Scientist: Which surface does this nanobody cover on its target, a BrnT family toxin from a Poribacteria bacterium?

The target sequence is MSVQWRFSWDPRKNQINIVKHHVSFSKAAKIFDGPRLEKEDTRRDYGEKRMLALGRSEGRILRVVYTRRSSSIRIISARKANTHERAEYIRRIQSF

The starting nanobody is QVQLQESGGGLVQPGGSLRLSCAASGFTISNYIMGWFRQAPGKEREFVAASSFGGRKTNYADSVKGRFTISTDNAKNTVYLQMNSLNSGDTAVYYCAATNVIDLDLYKPENYDYWGQGTQVTVSS

Colleague: It covers the target's N-terminal segment, the stretch from Phe32 to Glu38, Arg68, and the C-terminal helix with Phe96 just beyond. Numbering is sequential along each chain, without an antibody scheme. All structures and outcomes here are computed predictions, not laboratory measurements.

Scientist: The first trial is Asn100→Phe, in the binder's CDR3. What happens?

Colleague: Predicted affinity falls sharply against the parent sequence, meaning the best design so far. Asn100 hydrogen-bonds to the backbone of target Phe32 and Gly34, and to Arg36. A phenyl ring offers no such bonds, and the variant cannot be placed reliably.

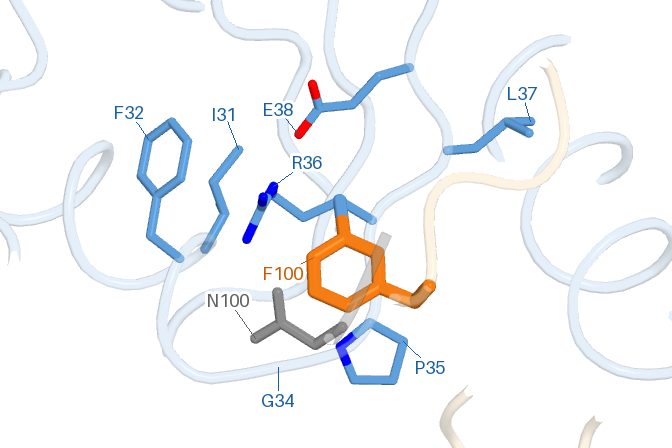
Asn100→Phe, with the old side chain gray, the new one orange, and target residues including Phe32, Gly34 and Arg36 blue. In every panel, a dashed line is a polar contact in that particular model; only those that persist from model to model count as bonds in the text.

Scientist: What about Arg56→Tyr, in CDR2?

Colleague: It ranks far lower. Arg56 hydrogen-bonds to the backbone of target Ile93, which a stiffer tyrosine may fail to reach, though its position is uncertain.

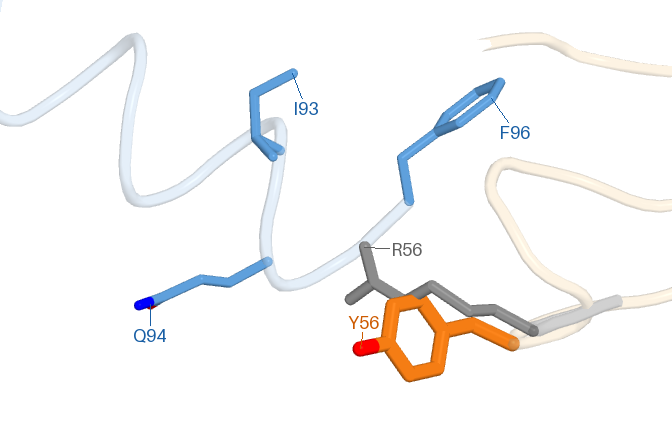
Arg56→Tyr beside target Ile93, Gln94 and Phe96.

Scientist: And Arg56→Val?

Colleague: Predicted binding is weaker, with no dependable pose. Valine's short, nonpolar side chain cannot replace the bond to target Ile93, so both substitutions suggest a need for a long, flexible donor.

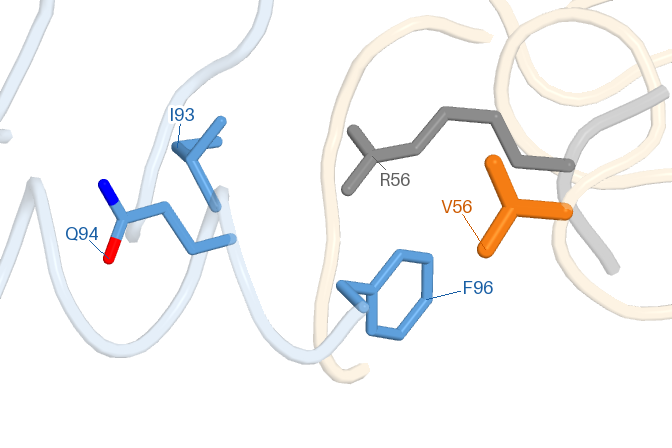
Arg56→Val beside target Ile93, Gln94 and Phe96.

Scientist: How does Ile102→Leu fare in CDR3?

Colleague: The modelled interface deteriorates. Ile102 pairs its backbone with target Arg36 and nestles among Leu37, Arg92, Ile93 and Phe96. Leucine's contacts are unresolved, but since it is similarly hydrophobic, branching probably matters.

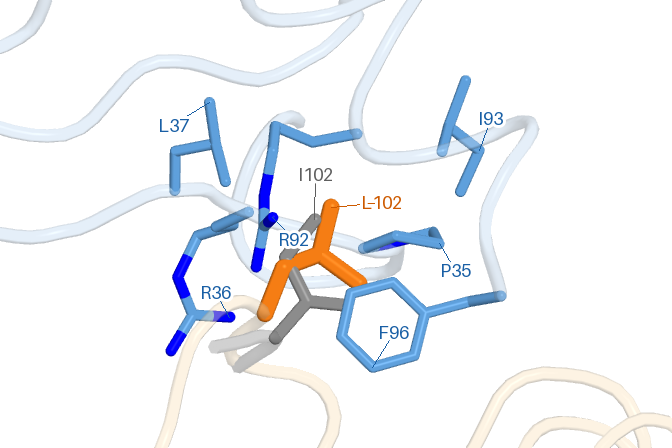
Ile102→Leu among target Leu37, Arg92, Ile93 and Phe96.

Scientist: Next door, what does Asp103→Tyr do?

Colleague: Predicted affinity falls a long way. Asp103 rests against target Leu37 and forms a salt bridge with Arg92. Tyrosine may be too bulky here, although no trustworthy pose confirms that.

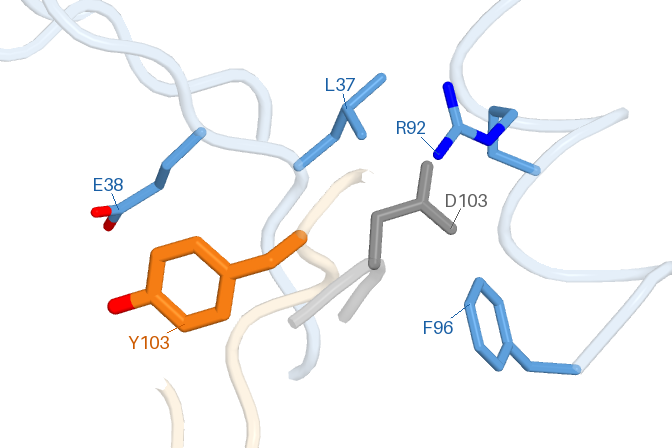
Asp103→Tyr near target Leu37, Glu38 and Arg92.

Scientist: And Ile102→Asp?

Colleague: That ranks far lower, and its placement is unclear. Putting a charge where isoleucine meets target Leu37, Ile93 and Phe96 is probably costly, since aspartate would have to shed its water.

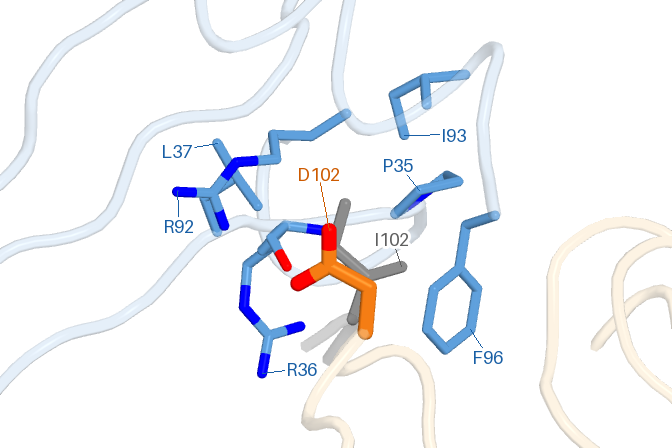
Ile102→Asp, laid onto the earlier design's pose, with target Leu37, Ile93 and Phe96.

Scientist: What comes of Val101→His, also in CDR3?

Colleague: Predicted binding is much weaker. Valine lies against target Glu38. The larger, polar histidine may disturb the neighbouring backbone bonds to target Arg36, but its own contacts cannot be assigned.

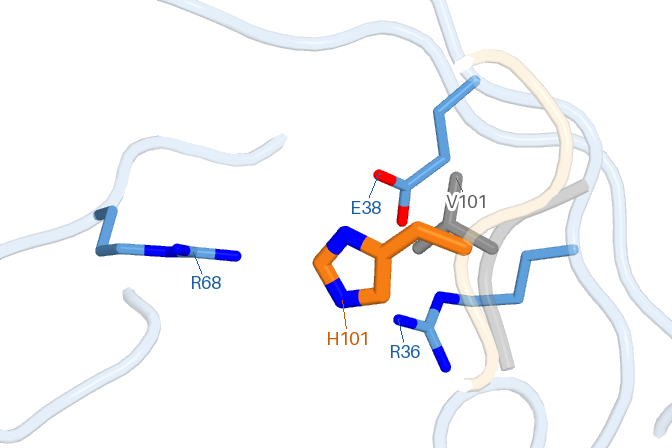
Val101→His with target Arg36, Glu38 and Arg68.

Scientist: How about Asn100→Tyr?

Colleague: The modelled interface deteriorates badly, leaving no settled arrangement. Tyrosine can hydrogen-bond, but its hydroxyl probably sits too far out to replace asparagine along the target's Phe32 to Arg36 stretch.

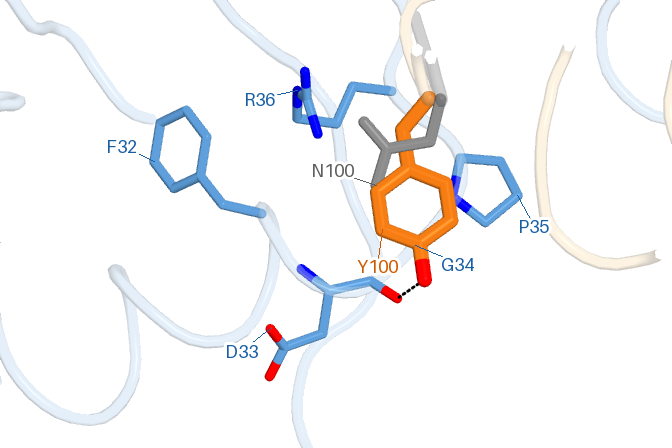
Asn100→Tyr with target Phe32, Gly34 and Arg36.

Scientist: In the binder's CDR1, what does Tyr32→Phe do?

Colleague: It ranks about the same, so the parent sequence stays. Tyrosine grazes target Phe32 and Asp33, phenylalanine only Asp33, and binder Lys57 loses contact with target Phe96. The hydroxyl seems to contribute little.

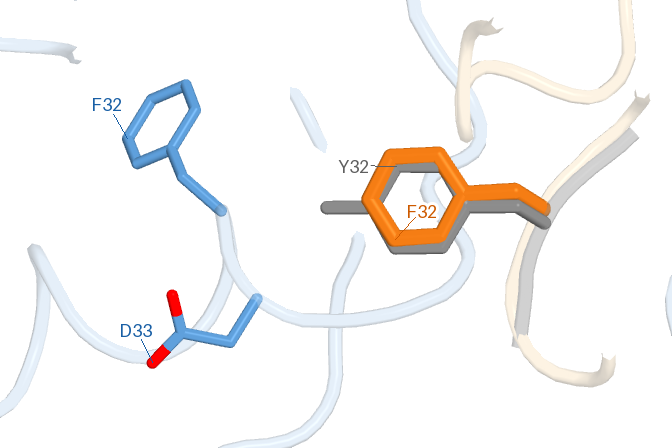
Binder Tyr32→Phe near target Phe32 and Asp33.

Scientist: Back in CDR3, what about Asn100→Thr?

Colleague: Predicted affinity falls steeply, and the pose is uncertain. Threonine is small and polar, yet it loses as the aromatics do. The bonds to target Phe32, Gly34 and Arg36 apparently depend on asparagine's particular geometry.

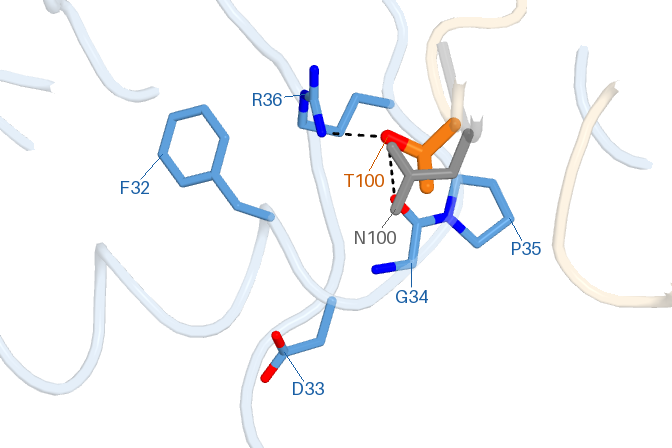
Asn100→Thr with target Phe32, Gly34 and Arg36.

Scientist: What follows from Phe53→Gly, in CDR2?

Colleague: Predicted affinity rises, and this becomes the parent sequence. Phenylalanine leans on target Pro35 and Phe96, whereas glycine only brushes Phe96. Binder Val2 and Lys57 also lose contact with target Gln4 and Phe96, respectively. These losses don't explain the gain; perhaps removing the ring lets the loops settle.

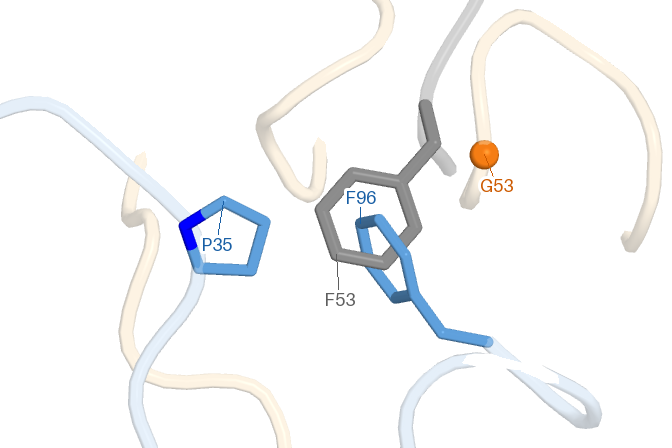
Phe53→Gly beside target Pro35 and Phe96.

Scientist: On that background, how does Asp103→Glu do?

Colleague: It ranks far lower. In this parent sequence, Asp103 touches target Leu37 and hydrogen-bonds to the Glu38 backbone. Glutamate keeps the charge but gives no reliable pose, suggesting that its extra length fits poorly.

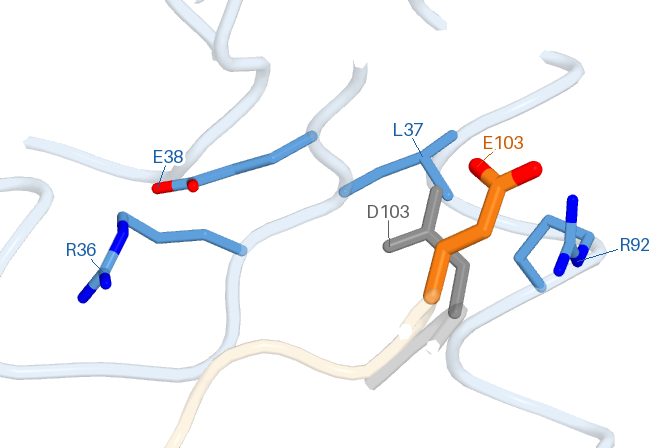
Asp103→Glu near target Leu37, Glu38 and Arg92.

Scientist: And Gly53→Arg, in CDR2?

Colleague: Predicted binding is far weaker. Glycine's faint contact with target Phe96 gives way to an uncertain arrangement. A long, charged side chain may be unwelcome beside the nonpolar Pro35 and Phe96.

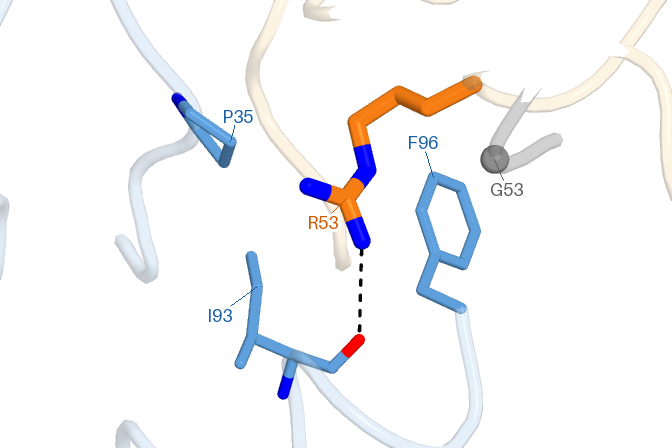
Gly53→Arg with target Pro35, Ile93 and Phe96.

Scientist: What does Asp103→Asn do in CDR3?

Colleague: The modelled interface improves, and the change is carried forward. Asparagine keeps the same contacts with target Leu37 and the Glu38 backbone, so those alone don't explain it. A neutral group of similar size may sit more comfortably beside acidic Glu38.

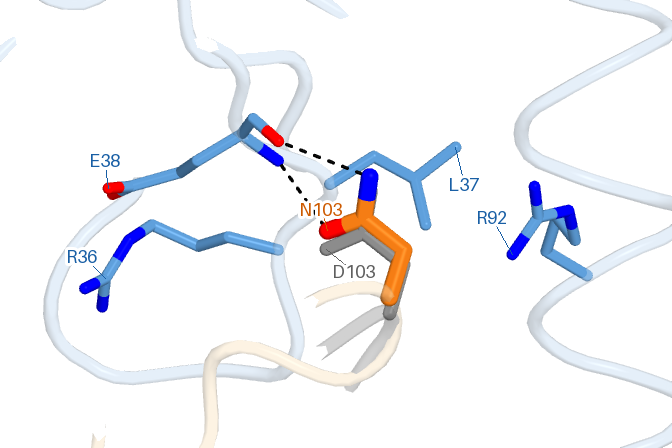
Asp103→Asn near target Leu37, Glu38 and Arg92.

Scientist: And its neighbour, Ile102→Ala?

Colleague: Predicted affinity falls sharply. Alanine retains the backbone bond to target Arg36 and touches Phe96, but no longer reaches Leu37, Arg92 or Ile93. Binder Ser52 also loses contact with Phe96. Filling this space appears to matter.

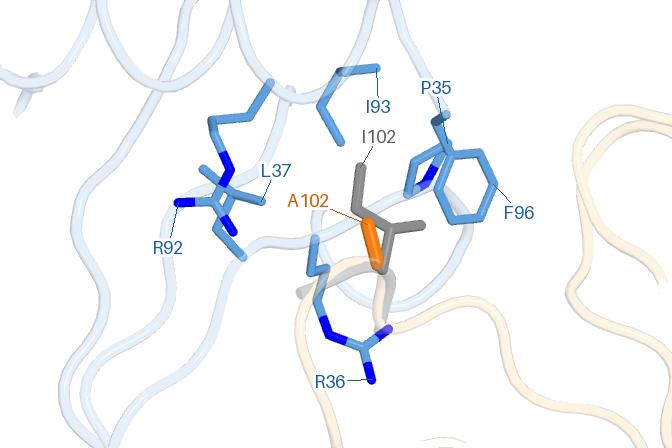
Ile102→Ala among target Leu37, Arg92, Ile93 and Phe96.

Scientist: How does Asn103→Trp compare?

Colleague: It ranks much lower and cannot be positioned with confidence. The indole is probably too large for the spot where asparagine meets target Leu37 and Glu38, consistent with the tyrosine and glutamate trials.

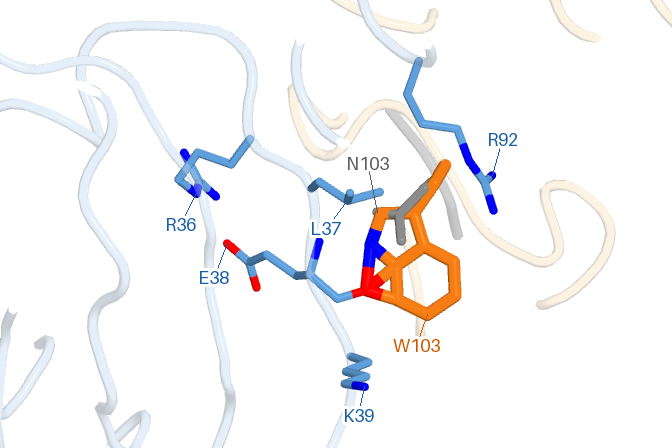
Asn103→Trp near target Leu37, Glu38 and Lys39.

Scientist: In CDR1, what about Tyr32→Asn?

Colleague: Predicted binding is stronger, and the change joins the parent sequence. Tyrosine here skims target Asp33 and Phe96, and asparagine only Phe96, while binder Asn31 gains contact with target Pro35. Since phenylalanine makes little difference, removing the ring may be what helps CDR1 settle.

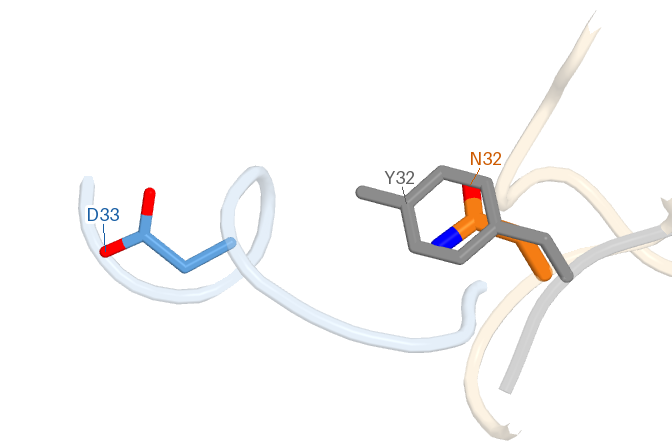
Binder Tyr32→Asn near target Asp33.

Scientist: And Thr99→Val, in CDR3?

Colleague: The ranking is essentially unchanged, so threonine stays. Neither residue makes a lasting contact with the target, which may explain the indifference.

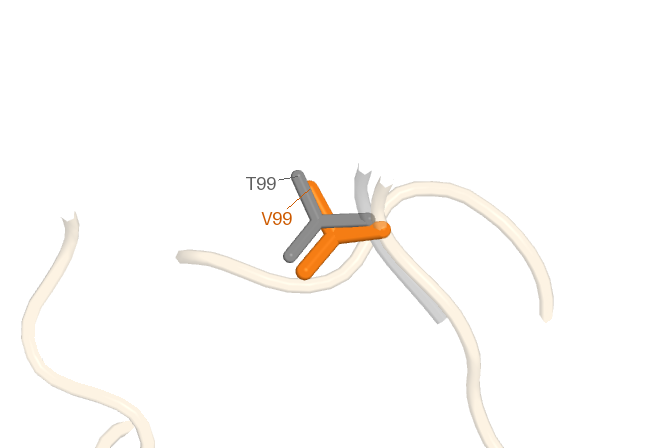
Thr99→Val, with no target residue close enough to draw.

Scientist: Which design is best overall?

Colleague: The one carrying Tyr32→Asn + Phe53→Gly + Asp103→Asn. It ranks far higher than the start, and its interface is predicted with confidence.

Its sequence is QVQLQESGGGLVQPGGSLRLSCAASGFTISNNIMGWFRQAPGKEREFVAASSGGGRKTNYADSVKGRFTISTDNAKNTVYLQMNSLNSGDTAVYYCAATNVINLDLYKPENYDYWGQGTQVTVSS

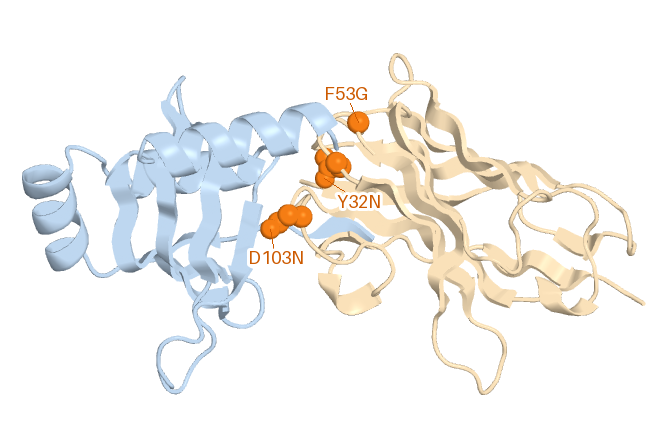
The final complex, with the target pale blue, the binder pale orange, and side chains that differ from the start as orange spheres.

Scientist: So what does this target want from a binder?

Colleague: The predictions favor a closely fitted CDR3 whose backbone pairs with target Arg36. Binder Asn100 supplies an amide beside target Phe32 and Gly34, and compact Val101 lies against Glu38. Hydrophobic, beta-branched Ile102 fills the space between target Leu37 and the C-terminal helix, while short, neutral Asn103 bonds to the Glu38 backbone.

Around that core, they favor glycine at binder position 53, asparagine at 32, and arginine at 56, which in the final design bonds to the backbone of target Phe96. Binder Asp113 forms a salt bridge with target Arg68, Tyr114 bonds to target Trp5, and the two N-termini touch, though no trial changes those residues.

They disfavor replacing Asn100 or Arg56, histidine at 101, a smaller, charged or differently branched residue at 102, longer side chains at 103, and bulk at 53.